# Side-chain replacements in a minibinder against a PTS dihydroxyacetone transporter

The surface covered by the binder was a largely helical patch on a PTS dihydroxyacetone transporter from Bacillales. It consisted of a strip of leucine, isoleucine, methionine and tryptophan side chains, bordered by acidic residues and an arginine.

Target sequence, possibly a single domain of the protein: MESMELASFQIISTVGGARSKITEALQCARQRNFTEAYQKIDEANEFLKEGHKNHVDLIQKEADGQEIPFSMLFMHAEDQFMSVYLLRDIAYEMIAMWKEIK

Starting sequence of the 63-residue minibinder: SRITRETALARFAEFFDNPELIELYAEPFGEIFDEVLAESEGMTNSDIFLEAFVRMRRWVANN

Predicted structure:
């Protein structure tokens, strides 16, 4: 219970950091600062690595037969994590598209 | 409820945030989206939307 809630808070925090950096990356790309835009995506990827590690740790506990209690916070954290992966993938395509325009 | 062309165009326009570029690229994006949707058996709405962006990037690079 407590370790599930801690992992969920850590995932939500890293997702928030990643989302913020992706938003900054899109702003940079609109201004044609493409080197900075990709640096912001790299920073977002570092946040996502941290969240992924926490997610993998929970999967490993379940695979080892440890019972992982259900949590509404964990379900929300999972939804947020998947949403940010989609946003990042779209951001890569948008940055590449902006580079091709003009 | 499957993502519609109207919803996809609205979200595409949000990423550009520039009326002149939206006017130029909305029709090509809409046509690409329709093609992806026609081929979309087994795809989630997120898969469809992302595939349309992937194809649009390639189209922009060639036009």
């Amino acid at each position: 219970m407590e370790s599930m809630e801690l992992a969920s808070f850590q995932i939500i925090s890293t997702v928030g950091g990643a989302r913020s950096k992706i938003t900054e990356a899109l702003q940079c790309a609109r201004q044609r600062n493409f080197t900075e835009a990709y640096q912001k995506i790299d920073e977002a990827n570092e946040f996502l690595k941290e969240g992924h590690k926490n997610h993998v740790d929970l999967i490993q506990k379940e695979a080892d037969g440890q019972e992982i209690p259900f949590s509404m916070l964990f379900m929300h954290a999972e939804d947020q994590f998947m949403s940010v992966y989609l946003l990042r993938d779209i951001a890569y395509e948008m940055i590449a598209m902006w580079k091709e325009i003009k | 409820s499957r993502i519609t062309r109207e919803t996809a165009l609205a979200r595409f326009a949000e990423f550009f945030d520039n009326p002149e570029l939206i006017e130029l690229y909305a029709e090509p994006f809409g046509e690409i989206f329709d093609e992806v949707l026609a081929e979309s058996e087994g795809m989630t709405n997120s898969d469809i939307f992302l595939e349309a962006f992937v194809r649009m990037r390639r189209w922009v690079a060639n036009n």

All structures and effects on binding were computed, and none was measured.

In the starting model, the binder's first helix placed Phe15 and Phe16 on the hydrophobic strip, and its second helix reached target Trp98 and Ile101. Its third helix ran along the target from Leu86 to Glu100. Each design was made from, and compared with, the best sequence up to that point, called the template. All replacements were in the binder.

## The hydrophobic strip and its margins

With the replacement of leucine 21 to phenylalanine, the predicted complex seemed far more loosely bound. Leu21, in the second helix, had rested against target Trp98, whereas the variant could not be placed reliably on the target. A rigid aromatic ring may have been too bulky for that space. The starting sequence remained the template.

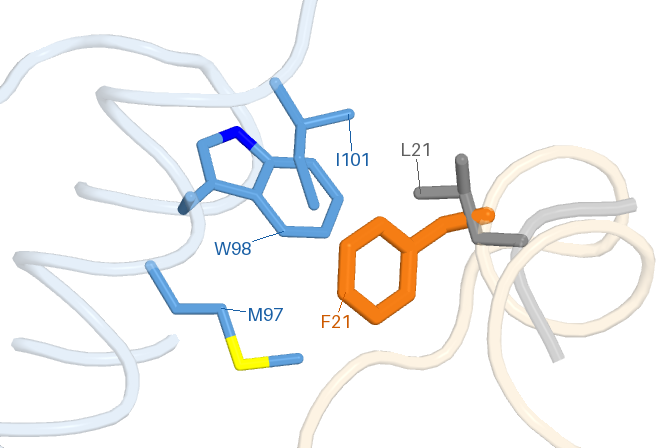
Leucine 21 to phenylalanine, with the old side chain in gray, the new one in orange, and target Met97, Trp98 and Ile101 in blue. The close-ups each come from a single predicted structure, whose polar contacts are dashed; the text follows the consensus of the predictions, so the two can differ.

In this binder, changing leucine 50 to tryptophan greatly reduced predicted binding. Leu50 had extended from the third helix onto target Asp89 and Ile90, and no dependable binding mode emerged with tryptophan. The much larger indole probably could not fit between the helices.

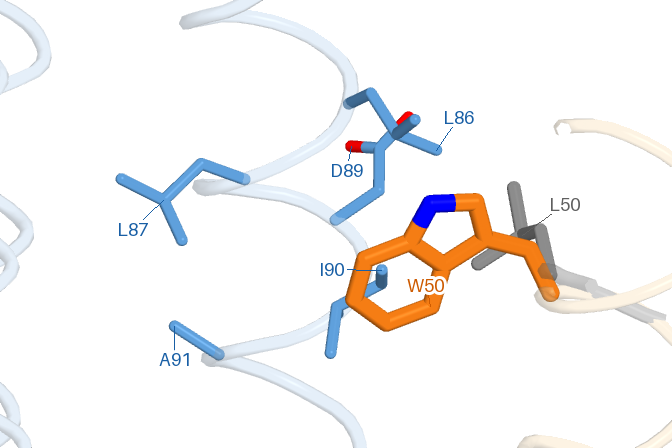
Leucine 50 to tryptophan, overlaid on the template's pose, with target Leu86, Leu87, Asp89 and Ile90.

Phenylalanine 16 to methionine was computed to be a probable impairment, and a large one. The ring had lain among target Met94, Met97, Trp98 and Ile101; without it, the binder's position was uncertain. Methionine is also hydrophobic, but its flexible, unbranched chain may have filled this site less firmly.

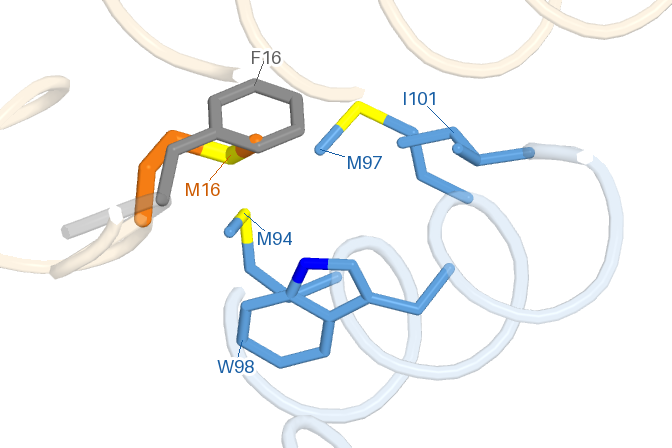
Phenylalanine 16 to methionine among target Met94, Met97, Trp98 and Ile101.

After the change of alanine 61 to methionine, the modelled complex appeared much less tightly bound. Ala61, near the end of the third helix, had touched target Glu100, and the variant gave no trustworthy complex. A long nonpolar chain was plausibly a poor neighbor for the carboxylate.

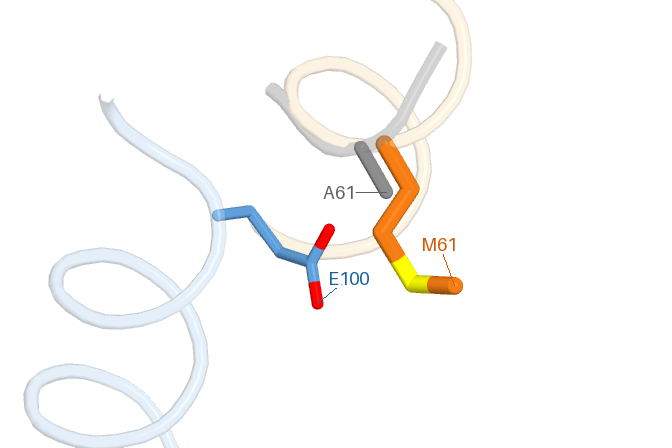
Alanine 61 to methionine beside target Glu100.

Changing phenylalanine 12 to alanine sharply lowered predicted binding. Phe12, in the first helix, had made no consistent contact with the target, yet the variant lacked a well-defined placement. Direct contacts did not explain this, although the ring may have supported the binder's own fold. None of these replacements was retained.

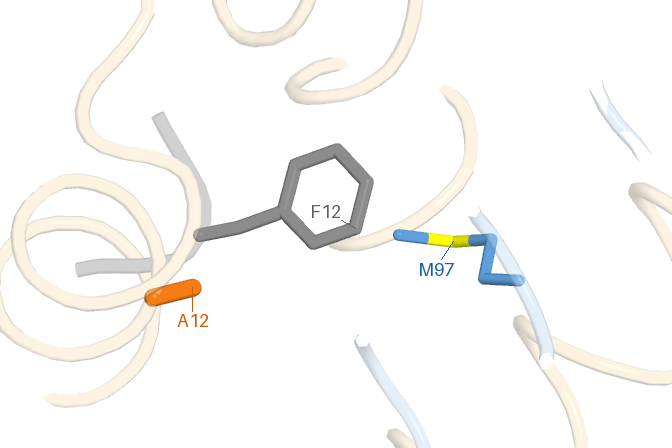
Phenylalanine 12 to alanine, shown with target Met97.

## The third helix along target Glu93, Met97 and Glu100

Valine 54 to lysine was a probable improvement in predicted binding. Both side chains lay against target Glu93, and elsewhere binder Glu14 gained a backbone hydrogen bond to target Arg30. A positive charge likely suited the acidic surroundings, although the lysine formed no salt bridge in the model. This design became the template.

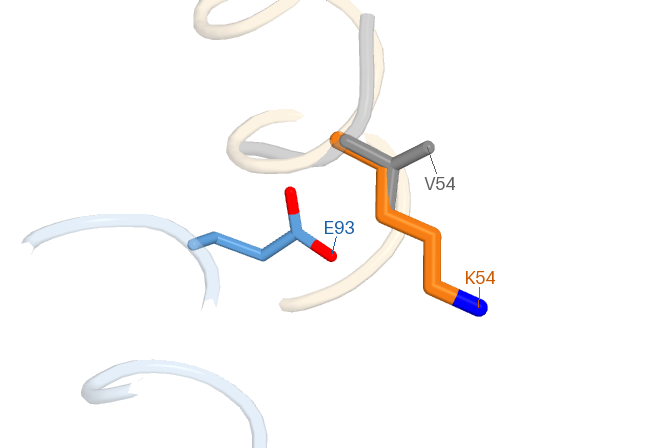
Valine 54 to lysine beside target Glu93.

With alanine 61 changed to arginine, the predicted complex seemed about as tightly bound as before. Arginine touched target Glu100, as alanine had. Its contrast with methionine suggested that a long chain was acceptable here if it carried a positive charge. The template kept alanine.

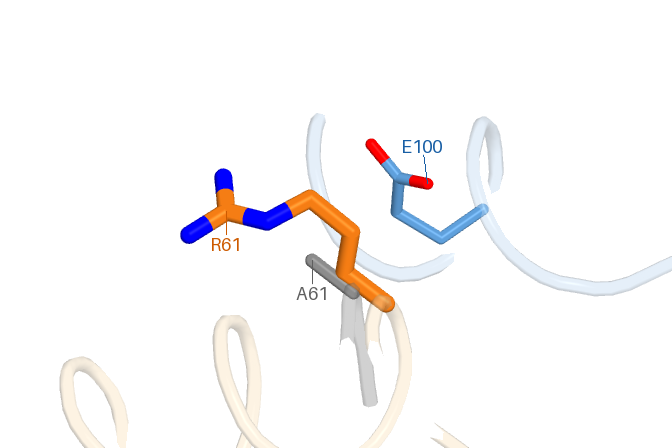
Alanine 61 to arginine beside target Glu100.

The replacement of methionine 56 to arginine strongly reduced computed binding and was not kept. Met56 had contacted target Met97, whereas the variant found no reliable position. Arginine probably brought a charge into nonpolar packing, with no partner to offset the loss of hydration.

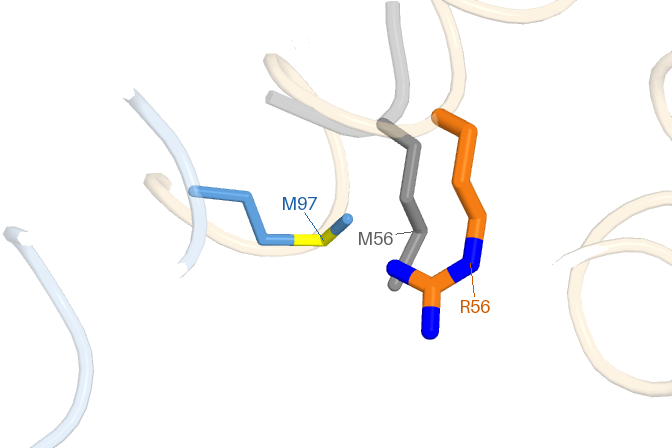
Methionine 56 to arginine next to target Met97.

## The surface around target Arg30, Glu93 and Met94

Phenylalanine 15 to leucine emerged from the prediction as a probable large improvement. The ring had touched target Leu26, Leu87, Ile90 and Met94, while leucine kept only the backbone hydrogen bond to target Arg30. That arginine lost its hydrogen bond with binder Glu14 but gained one with the backbone of binder Phe16, along with a salt bridge to binder Asp17. The smaller side chain may have let the end of the first helix settle more favorably against Arg30. Leu15 joined Lys54 in the template.

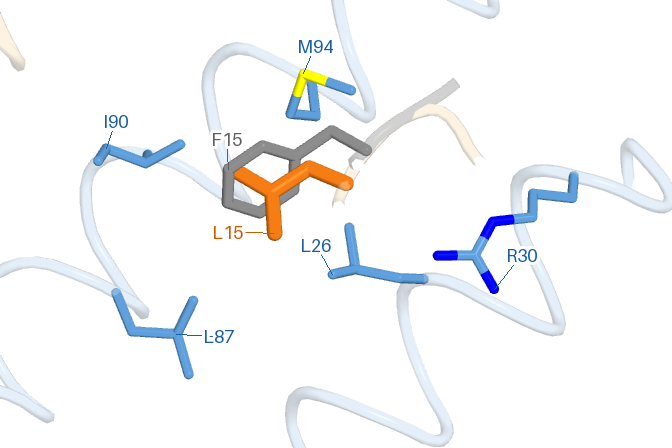
Phenylalanine 15 to leucine with target Leu26, Arg30, Leu87, Ile90 and Met94.

With the change of phenylalanine 16 to tyrosine, the modelled complex seemed far more loosely bound. Phe16 had contacted target Met94, Trp98 and Ile101 while its backbone bonded to Arg30, and the variant had no credible bound arrangement. The added hydroxyl was presumably hard to accommodate among nonpolar neighbors. The template was unchanged.

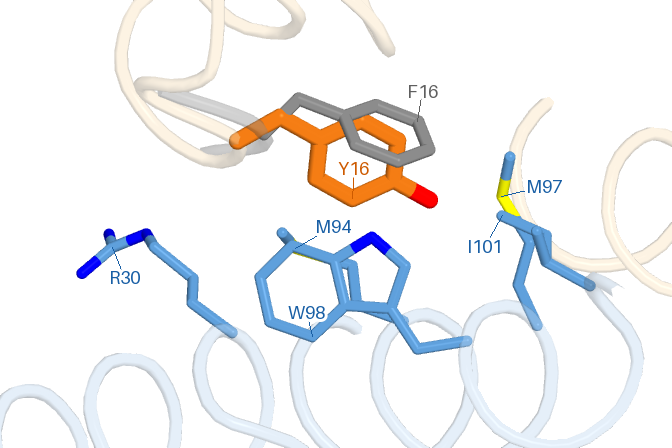
Phenylalanine 16 to tyrosine with target Arg30, Met94, Met97, Trp98 and Ile101.

In this binder, changing arginine 57 to threonine severely weakened predicted binding, and the design was set aside. From the third helix, Arg57 had formed a salt bridge with target Glu93 and lain across Ala96 and Met97. Short, uncharged threonine could probably fill neither role, and the variant's placement was unresolved.

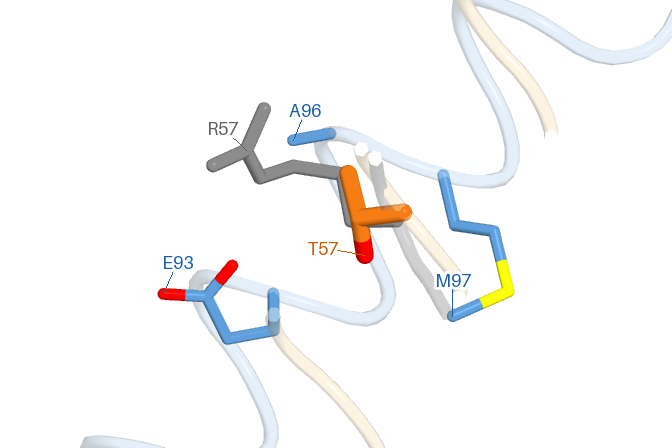
Arginine 57 to threonine, overlaid on the template's pose, with target Glu93, Ala96 and Met97.

Phenylalanine 16 to leucine was a likely gain in computed binding. Leucine kept the contacts with target Met94 and Trp98, but not the one with Ile101 or the backbone bond to Arg30. Binder Asp17 also lost its salt bridge, and binder Met56 its contact with target Met97. However, binder Phe12 now reached target Met94 and Met97, so the compact leucine may have made room for that ring. Leu16 was carried into the template.

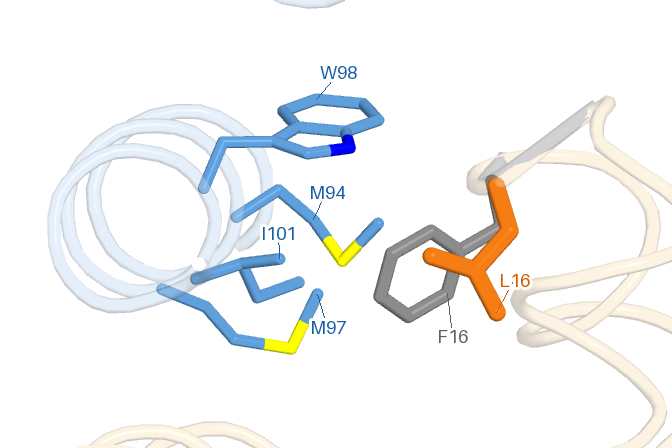
Phenylalanine 16 to leucine among target Met94, Met97, Trp98 and Ile101.

After the replacement of phenylalanine 53 to lysine, the predicted complex looked much more weakly held. Phe53, midway along the third helix, had covered target Ile90, Glu93 and Met94, and the variant could not be positioned with any certainty. Despite the nearby glutamate, this site appeared to need a broad nonpolar surface. The template kept phenylalanine.

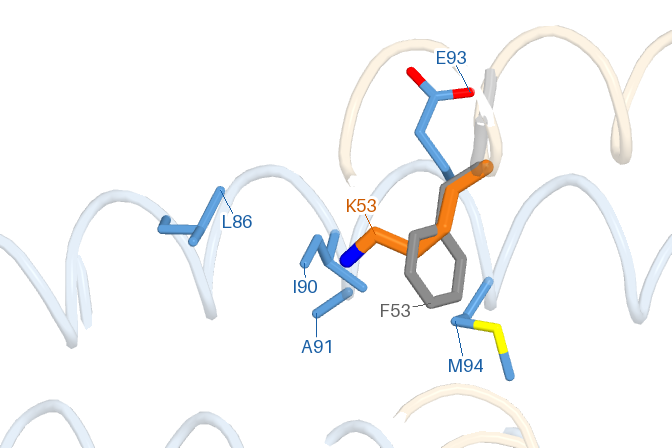
Phenylalanine 53 to lysine, overlaid on the template's pose, with target residues including Ile90, Glu93 and Met94.

Changing leucine 15 to alanine reduced predicted binding, so leucine stayed. In this template Leu15 touched target Met94 as well as bonding through its backbone to Arg30. Alanine preserved both interactions, and binder Leu21 gained a contact with target Trp98, so the contacts did not account for the decline. A methyl group may simply have buried too little surface.

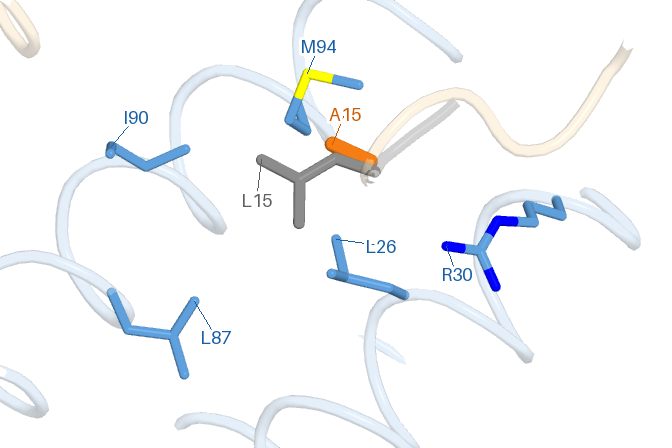
Leucine 15 to alanine with target Leu26, Arg30, Leu87, Ile90 and Met94.

## The amino terminus and the rim of the interface

Serine 1 to arginine was predicted to be a probable wash and was not adopted. Neither residue, at the binder's amino terminus, made lasting contact with the target, which likely explained why the added charge mattered little.

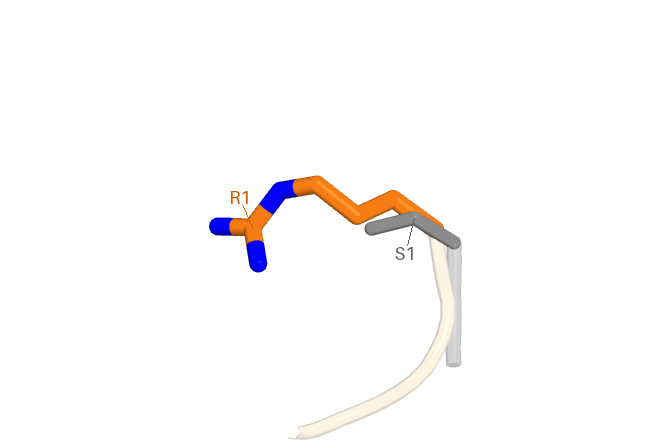
Serine 1 to arginine, with no target residue near enough to be drawn.

With lysine 54 changed to methionine, the computed complex seemed far more loosely bound, and lysine was retained. Lys54 had lain against target Glu93, whereas the variant had no dependable binding mode. Methionine has a similar reach but no charge, which supported the inference that charge, more than length, had favored lysine over valine.

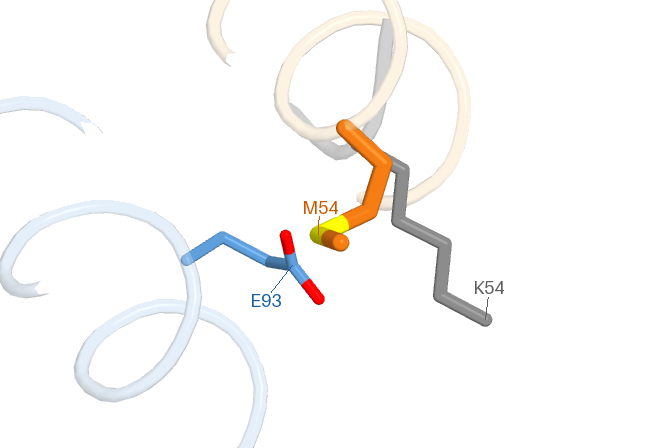
Lysine 54 to methionine, overlaid on the template's pose, with target Glu93.

In this binder, changing serine 46 to proline did not appreciably alter predicted binding. Both residues touched target Leu86. The position lay at the beginning of the third helix, where proline's lack of an amide hydrogen probably cost little. Serine stayed in the template.

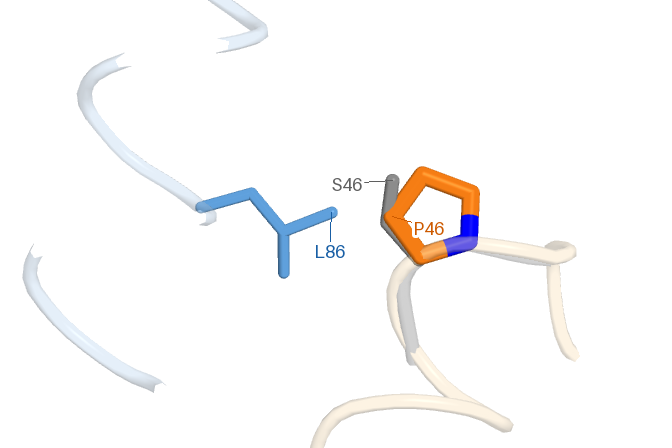
Serine 46 to proline next to target Leu86.

Alanine 61 to lysine was probably neutral for predicted binding and was not carried forward. Lysine kept alanine's contact with target Glu100 without forming a salt bridge. As with arginine, any attraction may have been weakened by water at the edge of the interface.

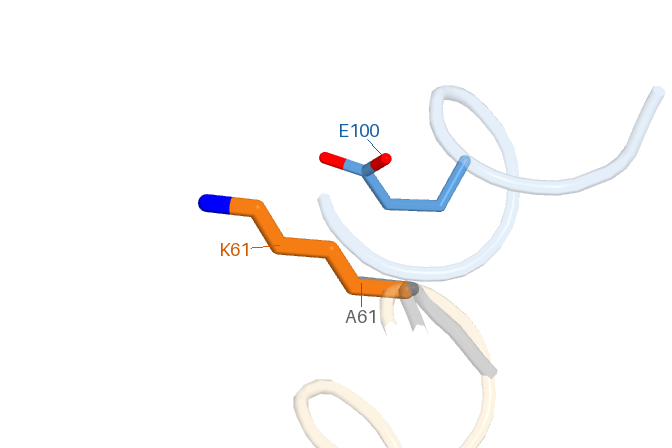
Alanine 61 to lysine beside target Glu100.

## The interface as a whole

The best design combined valine 54 to lysine, phenylalanine 15 to leucine and phenylalanine 16 to leucine. It was predicted to bind far better than the starting sequence, and its interface was modelled with confidence.

Its sequence was: SRITRETALARFAELLDNPELIELYAEPFGEIFDEVLAESEGMTNSDIFLEAFKRMRRWVANN

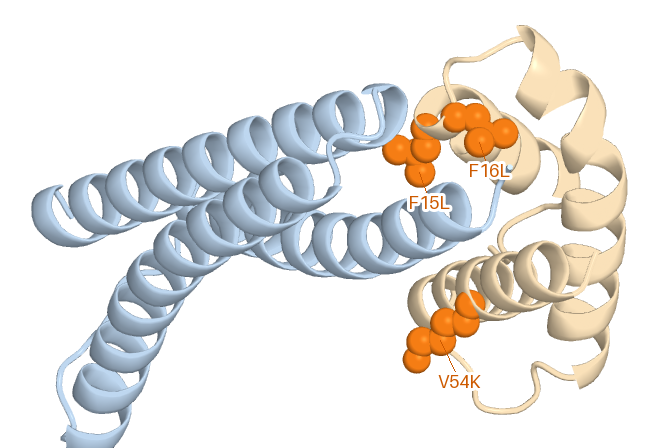
The whole final complex, with the target in pale blue, the binder in pale orange, and the replaced side chains Leu15, Leu16 and Lys54 as orange spheres.

On the first helix, the predictions favored medium-sized, branched hydrophobic side chains against target Met94 and Trp98, with a backbone hydrogen bond to Arg30. Leucine outranked both phenylalanine and alanine at binder position 15. It also outranked phenylalanine at position 16, where methionine and tyrosine, each tested in a different template, fared poorly. Binder Phe12 appeared important even before it touched the target.

On the third helix, the predictions favored nonpolar residues at binder positions 50, 53 and 56, and positive charges at 54 and 57 facing target Glu93. Binder positions 1 and 46 tolerated the single replacement tried at each, and position 61 accepted alanine, arginine or lysine. The changes to avoid, according to the predictions, were large aromatic rings in place of binder Leu21 or Leu50, positive charges at 53 or 56, methionine at 54 or 61 beside the target's glutamates, and short side chains in place of Phe12 or Arg57.